# Side-chain recognition between a minibinder and a DUF1579 protein

The target is a bacterial DUF1579 domain-containing protein.

Target sequence: MTKNENTSSMHMSRPQPDPALSRLEKLVGTWELKGRTLNSKEDNISGWSTFEWLPGEFFLQIRGEITFKGVRSQSVEIISYDPTSQAFPSNVYSDMSGNVLPYEWDVQGNIVTHWTKGAKYTGTLSEDGNTLDGGWRPDEGAEVTDGAAYDATMTRVQDRK

Starting minibinder: GDLTEEQEALIYRVLRRARELFPEGIPPMEIADLINVVQATPGLDEEAAVREFARRYRARRRAAQ

A model of the two together, with the target as the first chain:
């Protein structure tokens, strides 16, 4: 598809984000994460994340940190919208490798899902929008889940805005 | 429980080795399992920990089709 670069600047309207991206708006903000692997009765996972629109609002950035049993990992994730597939692909850039990790998101009402090859997160956003309860699970049929799977609750951080 | 300094160092070495084995990347959920594997590995045996994590991760990936 060739873009029309010769459109007059005086008559060109600025491109707008696809309306589907508005489904991500309820995630915007800063969250504290607490959770546990399924083989633990106590929280052994903690972290934080900030969801914010990049300039132009075509992309939602997630910057954050998660600590698994004392091992810290920091990352940036960029979510976009693909109108061909009607999906929200994303890429994760982690301090644990130089590999770009592809993920995908969906948000339908208060149900938030995102996944990569081999694992899926499913969470439910509270009606007031301040709590996201969910967890990560290996794909169905996976052999070992009890130490890899985890539950996590994200709670919106309240501060002066 | 708590990780000793030696266990923590081993976790990072096993992670480095795992990244070489799995160039497509290792999702964050798998870090939790890698820690479990290291904690269960007698004698801080890096080779054994790498082999066991790789076996578990490959099995999970096969289930994902």
């Amino acid at each position: 598809m060739t873009k029309n670069e010769n459109t007059s600047s005086m008559h060109m309207s600025r491109p707008q984000p696809d309306p589907a991206l508005s489904r991500l708006e309820k995630l915007v903000g800063t969250w504290e994460l607490k959770g546990r692997t399924l083989n633990s009765k106590e929280d052994n996972i903690s972290g934080w994340s900030t969801f914010e629109w990049l300039p132009g609002e075509f992309f939602l950035q997630i910057r954050g940190e998660i600590t698994f049993k004392g091992v810290r990992s920091q990352s940036v994730e960029i979510i976009s919208y693909d109108p061909t597939s009607q999906a929200f692909p994303s890429n994760v850039y982690s301090d644990m490798s130089g590999n770009v990790l592809p993920y995908e998101w969906d948000v339908q009402g208060n149900i938030v899902t995102h996944w990569t090859k081999g694992a899926k997160y499913t969470g439910t956003l509270s009606e007031d929008g301040n709590t996201l309860d969910g967890g990560w699970r290996p794909d169905e049929g996976a052999e070992v889940t009890d130490g890899a799977a985890y539950d996590a609750t994200m709670t919106r951080v309240q501060d002066r805005k | 429980g708590d990780l000793t300094e030696e266990q923590e160092a081993l976790i990072y070495r096993v992670l480095r080795r795992a990244r070489e084995l799995f160039p497509e990347g290792i999702p964050p959920m798998e870090i939790a399992d890698l820690i479990n594997v290291v904690q269960a590995t007698p004698g801080l045996d890096e080779e054994a920990a790498v082999r066991e994590f790789a076996r578990r991760y490959r099995a999970r990936r096969r289930a994902a089709q």

All structures and binding outcomes here are computed predictions, not experimental measurements.

## 1. I31H and A59I

Binder Ile31, in helix 2, rests against target Phe68, while binder Ala59, in helix 3, only grazes target Glu143. Mutating both is predicted to be harmful, and the starting design remains the parent. The candidate cannot be placed reliably on the target, so its contacts are unknown. A polar histidine may suit Phe68 poorly, but either mutation could be responsible.

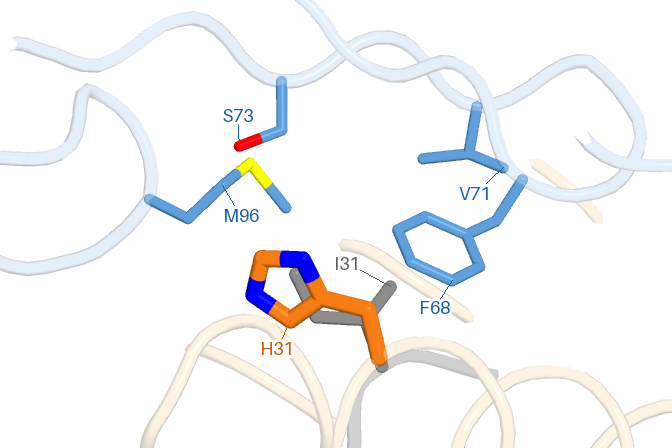
I31H near target Phe68, Val71 and Met96, with the old side chain gray, the new one orange and target residues blue. Only one of the repeated predictions is pictured each time, with dashes for its possible hydrogen bonds; the text follows the consensus of the predictions, so the two can differ.

## 2. L15M and A63G

In helix 1, binder Leu15 touches target Met96; in helix 3, binder Ala63 meets target loop residues Gly141 and Ala142. The pair is predicted to be harmless but no improvement, and is not kept. The new methionine still reaches Met96, whereas the glycine hardly contacts the loop. Neither original side chain appears essential.

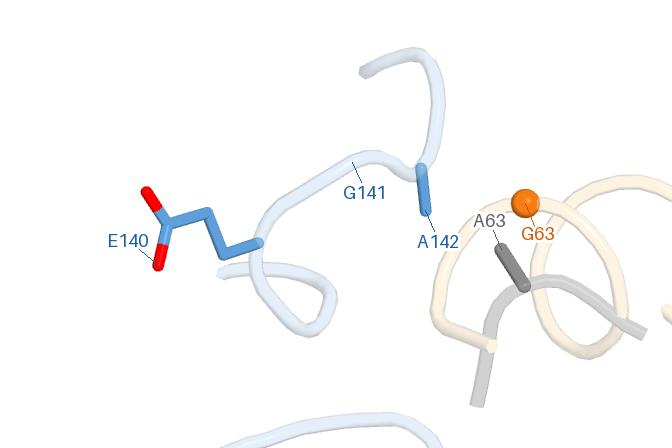
A63G beside target Glu140, Gly141 and Ala142.

## 3. E8L and P28Q

Binder Glu8, in helix 1, skims target Gly70, and binder Pro28, in helix 2, leans on target Phe68. Together the mutations are predicted to be very helpful, and both enter the parent.

Binder Leu8 only brushes target Val71, but Gln28 reaches target Ile66 as well as Phe68. Elsewhere, binder Arg61 gains a hydrogen bond to the backbone of target Lys117, while binder Leu15 and Arg19 lose target Met96. Glutamine's longer reach across the strands is a plausible cause, although neither mutation is tested alone.

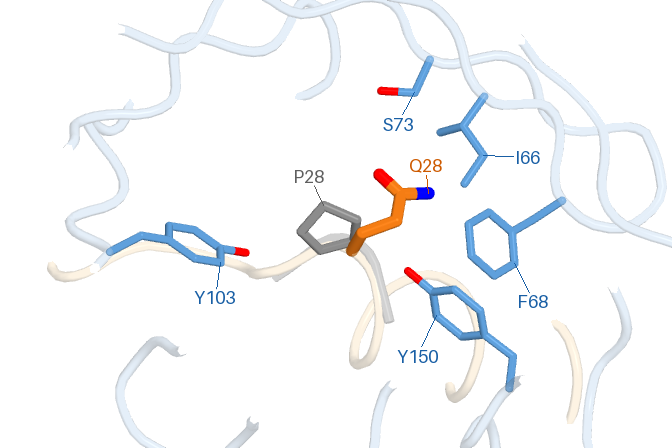
P28Q among target Ile66, Phe68, Ser73, Tyr103 and Tyr150.

## 4. R19N

Binder Arg19, in helix 1, now lies against target loop residue Ser97. Asparagine here is predicted to be helpful and is carried forward. It hydrogen-bonds to the backbone of target Met96, and binder Leu15 regains contact with that residue, although some hydrogen bonds elsewhere are lost. A short amide probably matches the distance to this loop better than a long, flexible arginine.

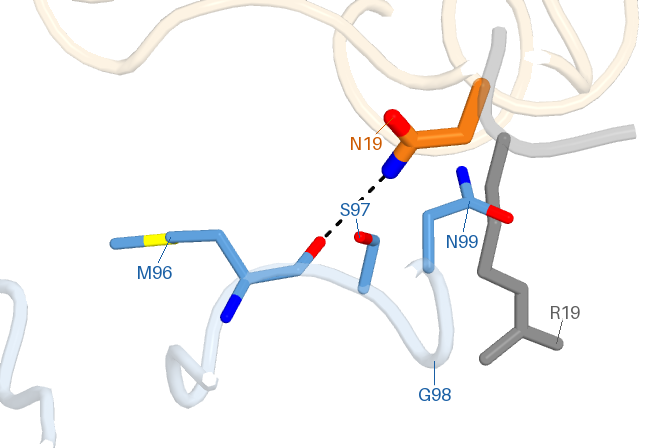
R19N beside the target segment from Met96 to Asn99.

## 5. P23Y and D33R

Binder loop residue Pro23 scarcely meets target Asn99. In helix 2, binder Asp33 contacts target Gly147 and Ala148, near the like charge of target Asp146. This combination is predicted to be very harmful, so the parent stands.

The tyrosine remains peripheral. The arginine forms a salt bridge with Asp146 but gives up Gly147, including a hydrogen bond between the backbones, and binder Met29 loses target Tyr150. Charge pairing may not repay the loss of close fit, though replacing the proline could also unsettle the binder's loop.

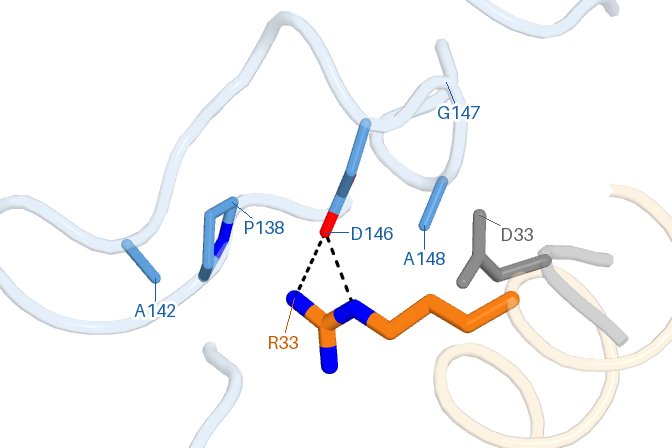
D33R near target Asp146, Gly147 and Ala148.

## 6. M29K and N36Q

Binder Met29, in helix 2, nestles among target Ala119, Trp136, Arg137, Pro138, Ala148 and Tyr150. Further along, binder Asn36 hydrogen-bonds to target Asn39 and touches target Gly147. The mutations are predicted to be severely harmful and are dropped. No dependable bound structure emerges. Placing a charge in a largely nonpolar pocket is the likeliest problem, but N36Q may contribute.

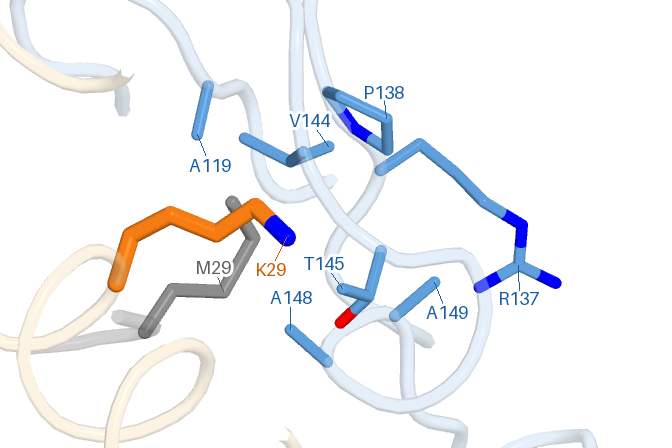
M29K amid target Ala119, Arg137, Pro138 and Ala148.

## 7. N19I and A32M

Binder Asn19 bonds to the backbone of target Met96, and binder Ala32, in helix 2, touches target Phe68. Changing both is predicted to be harmless, with no net gain, and the parent is retained.

The isoleucine loses the Met96 bond but contacts target Ser97 and bonds through its backbone to target Asn99. The methionine spans target Ile45, Phe68 and Tyr150. Wider nonpolar contact at one position may offset a lost side-chain bond at the other.

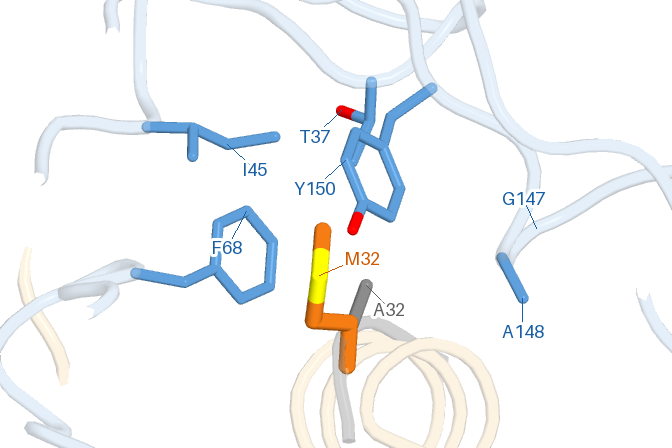
A32M facing target Ile45, Phe68 and Tyr150.

## 8. P27Q and M29F

Binder loop residue Pro27 sits on target Thr116, while binder Met29 fills the pocket by target Trp136. Predicted to be strongly harmful, this pair is set aside. The glutamine hydrogen-bonds to target Tyr103 and Thr116, but the phenylalanine shifts toward target Gly118 and Val144, losing Trp136, Arg137, Ala148 and Tyr150. A rigid ring seems unable to follow methionine's path into the pocket; losing proline may add to the cost.

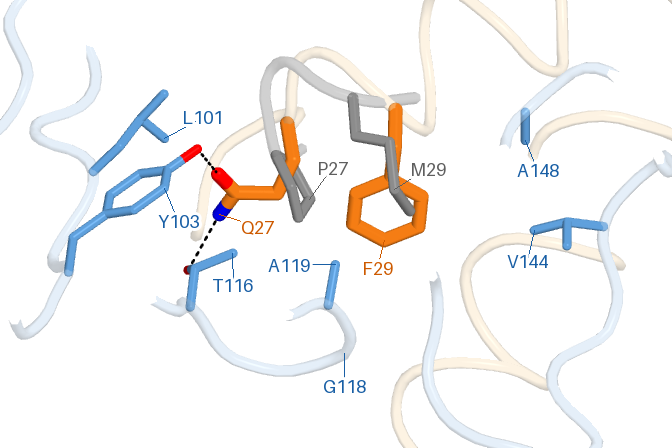
M29F and P27Q with target Tyr103, Thr116, Gly118, Ala119 and Val144.

## 9. I31Y and N36Q

Binder Ile31 contacts target Phe68 and Met96, and binder Asn36 bonds to target Asn39. The prediction is that this candidate's mutations are harmful, and neither is kept.

The tyrosine adds contact with target Ser73, and the glutamine bonds to the backbone of target Gly147 instead of Asn39. Meanwhile, binder Asn19 and Gln28 lose their bonds to target Met96 and Tyr103, respectively. The larger side chains may nudge neighboring contacts out of alignment.

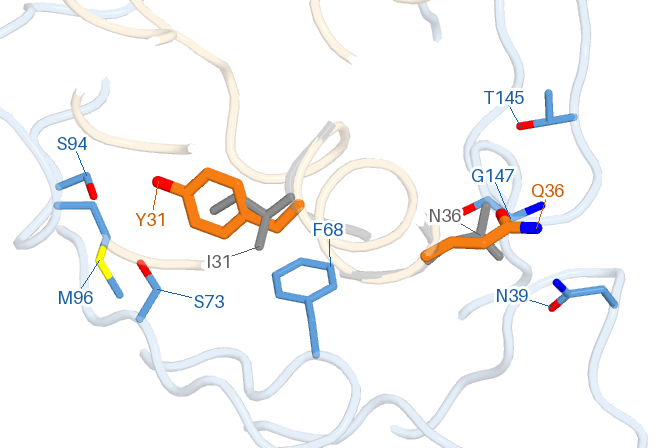
I31Y and N36Q with target Asn39, Phe68, Ser73, Met96 and Gly147.

## 10. A32F and N36F

Binder Ala32 reaches only target Phe68, while binder Asn36 engages target Asn39 and Gly147. Phenylalanine at both positions is predicted to be helpful, and the candidate becomes the parent.

Binder Phe32 covers target Ile45, Ile66, Phe68, Ala148 and Tyr150, and binder Phe36 lies along target Thr145 and Gly147. Helix 1 loses some nonpolar contacts, although its Asn19 gains bonds to target Ser97 and Asn99. Burial of the hydrophobic patch probably matters, but the rings' contributions cannot be separated.

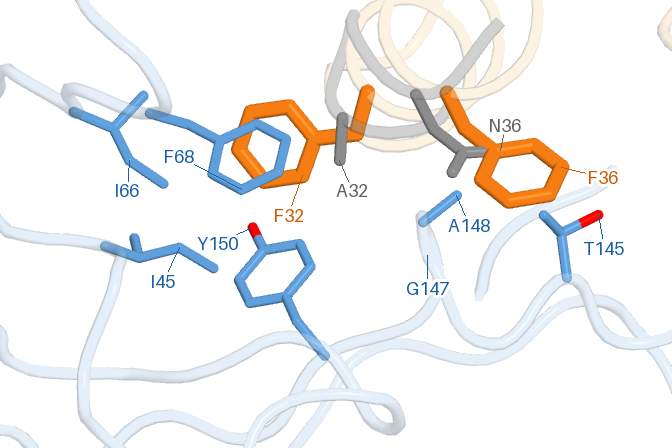
A32F and N36F with target Ile45, Ile66, Phe68, Thr145, Gly147 and Tyr150.

## 11. P27T and F32M

Binder Pro27 rests on target Thr116, and binder Phe32 occupies the patch around target Phe68. Their replacement is predicted to be harmful, leaving the parent unchanged. Threonine makes only glancing contact, and methionine misses target Ile66 and Ala148. Looser packing at either site could explain the result.

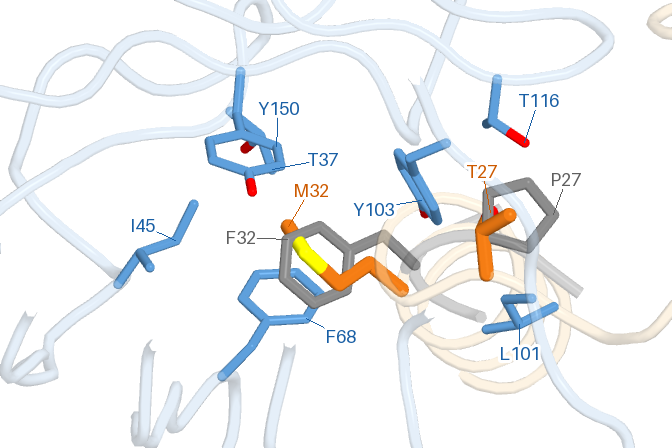
F32M and P27T near target Ile45, Phe68, Thr116 and Tyr150.

## 12. F32W and A64R

Binder Phe32 links target Ile45 and Tyr150 with Phe68; binder Ala64, in helix 3, touches target Lys117 and Asp139. This pair is predicted to be harmful and is not adopted. The arginine makes a salt bridge with Asp139, but the tryptophan turns toward target Val71 and Ser73, leaving Ile45, Ala148 and Tyr150. The indole may be too large for the site, although its effect is not isolated.

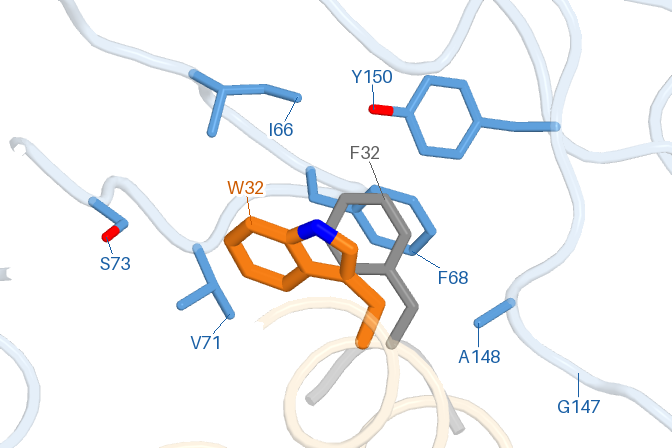
F32W among target Ile66, Phe68, Val71, Ser73 and Tyr150.

## 13. N19R

Binder Asn19 now hydrogen-bonds with target Met96, Ser97 and Asn99. Restoring arginine is predicted to be harmful, so asparagine stays. The arginine merely skirts the loop and makes none of those bonds. In agreement with candidate 4, this suggests that a compact amide fits here better than a long cation.

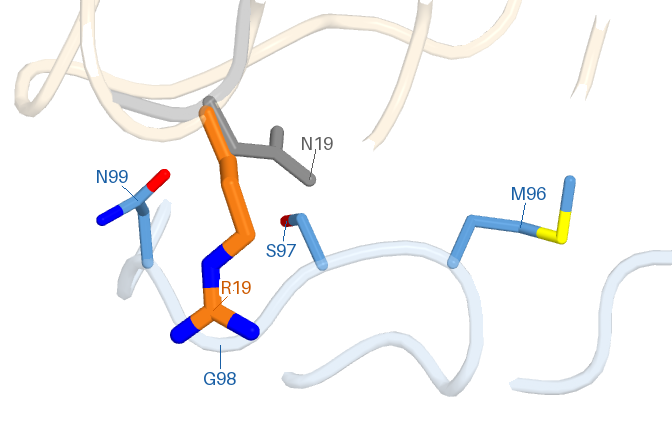
N19R beside target Met96, Ser97, Gly98 and Asn99.

## 14. P27D

Binder Pro27, the partner of target Thr116, is mutated alone. Aspartate is predicted to be harmful, and proline is retained. The new side chain has only faint contact with target Leu101, Tyr103, Thr116 and Lys117, and binder Gln28 loses its bond to target Ser73. Proline probably supplies both a nonpolar contact and a rigid approach to helix 2.

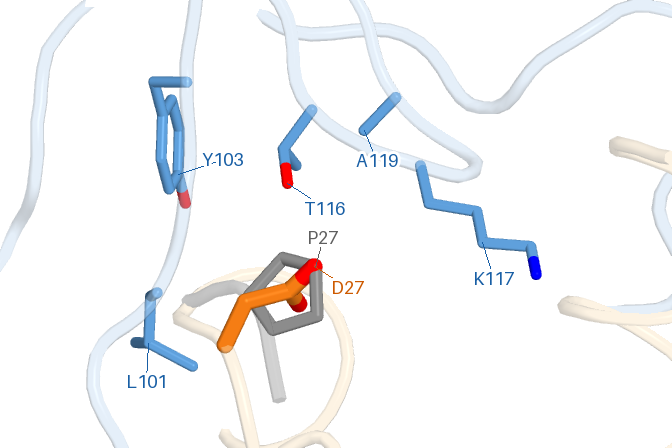
P27D near target Leu101, Tyr103, Thr116 and Lys117.

## 15. F22L

Binder loop residue Phe22 lies at the fringe of the interface, just reaching target Asn99. A leucine here is predicted to be harmful and is discarded. Its backbone bonds to Asn99 and the loop gains other contacts, but binder Gln28, Asp33 and Arg60 lose target Ser73, Ala148 and Pro138, respectively. Local contacts do not explain the outcome; the ring may support the binder's own shape.

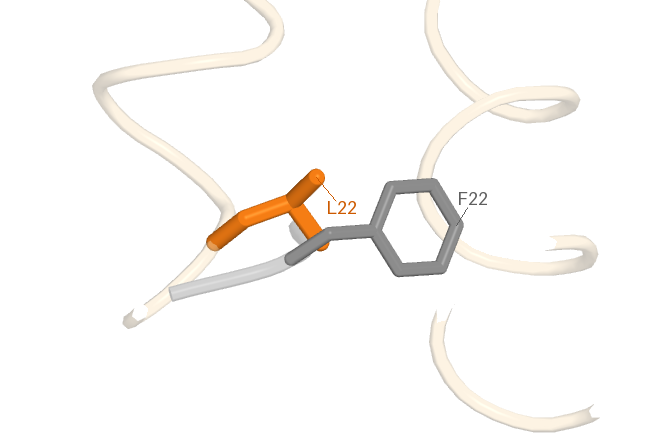
F22L, with no target residue close enough to be drawn.

## 16. P27L and F36S

Binder Pro27 meets target Thr116, while binder Phe36 covers target Thr145 and Gly147. The double mutation is predicted to be harmful, and the parent holds. Leucine keeps the Thr116 contact. Serine hydrogen-bonds to target Lys69 and the Gly147 backbone but leaves Thr145. Those bonds may be worth less than the ring's broad surface, or the loop may miss proline's rigidity.

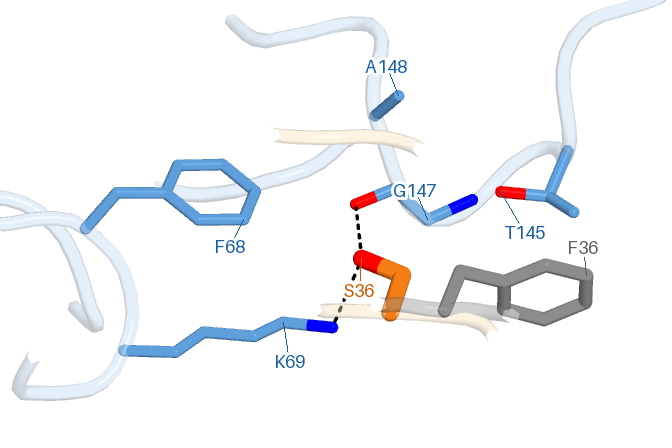
F36S with target Lys69, Thr145 and Gly147.

## 17. D33M

Binder Asp33 hydrogen-bonds to target Thr145 and touches target Ala148. The switch to methionine is predicted to be harmful and is not kept. Contact with Ala148 survives, but the hydrogen bond disappears, and binder Arg61 draws away from target Lys117. A short polar group seems to suit this target loop better than added hydrophobic bulk.

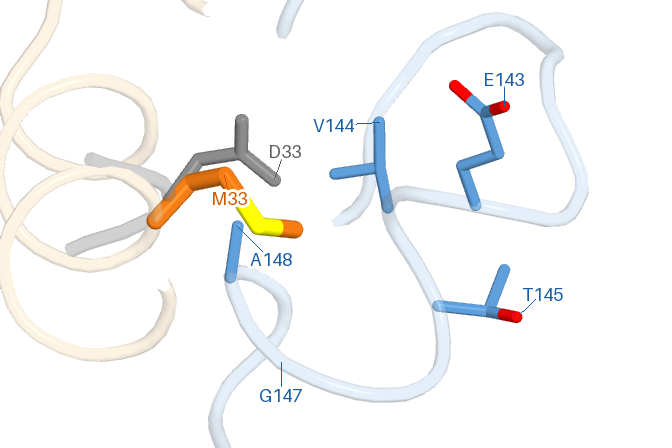
D33M beside target Val144, Thr145, Gly147 and Ala148.

## What the target wants from a binder

The best design overall is candidate 10, carrying E8L, R19N, P28Q, A32F and N36F. It is predicted to bind far better than the start, and its interface is modelled with confidence.

Final sequence: GDLTEEQLALIYRVLRRANELFPEGIPQMEIFDLIFVVQATPGLDEEAAVREFARRYRARRRAAQ

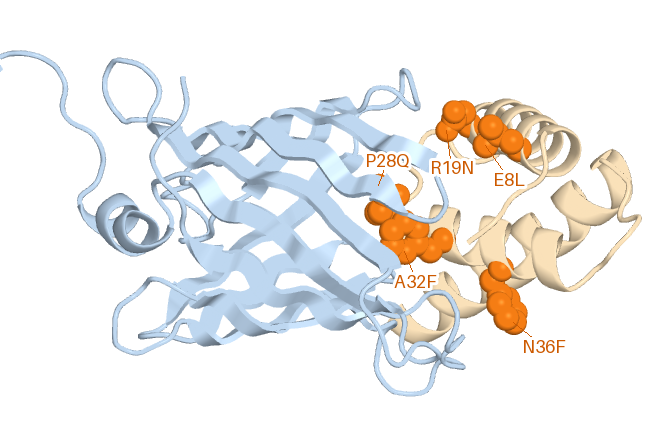
The whole final complex, with the target pale blue, the binder pale orange and side chains that differ from the start as orange spheres.

The predictions favor an interface centered on binder helix 2. There, flexible Met29 enters the pocket by target Trp136, and Phe32 covers the hydrophobic strands around target Phe68. Binder Ile35, never varied, extends that nonpolar face, and binder Phe36 lies against the target loop at Thr145 and Gly147. Binder Gln28 provides polar reach toward target Ser73. The preferences at positions 28, 29, 32 and 36 all rest on paired mutations.

Single mutations support the binder's short polar Asn19 and Asp33, which hydrogen-bond to target loops, along with Pro27 and aromatic Phe22 in its own loop.

The predictions argue against lysine or a rigid ring at binder position 29, polar rings at 31, tryptophan at 32, long side chains at 33 and arginine at 19. They also discourage trading an existing close fit for a new salt bridge or hydrogen bond.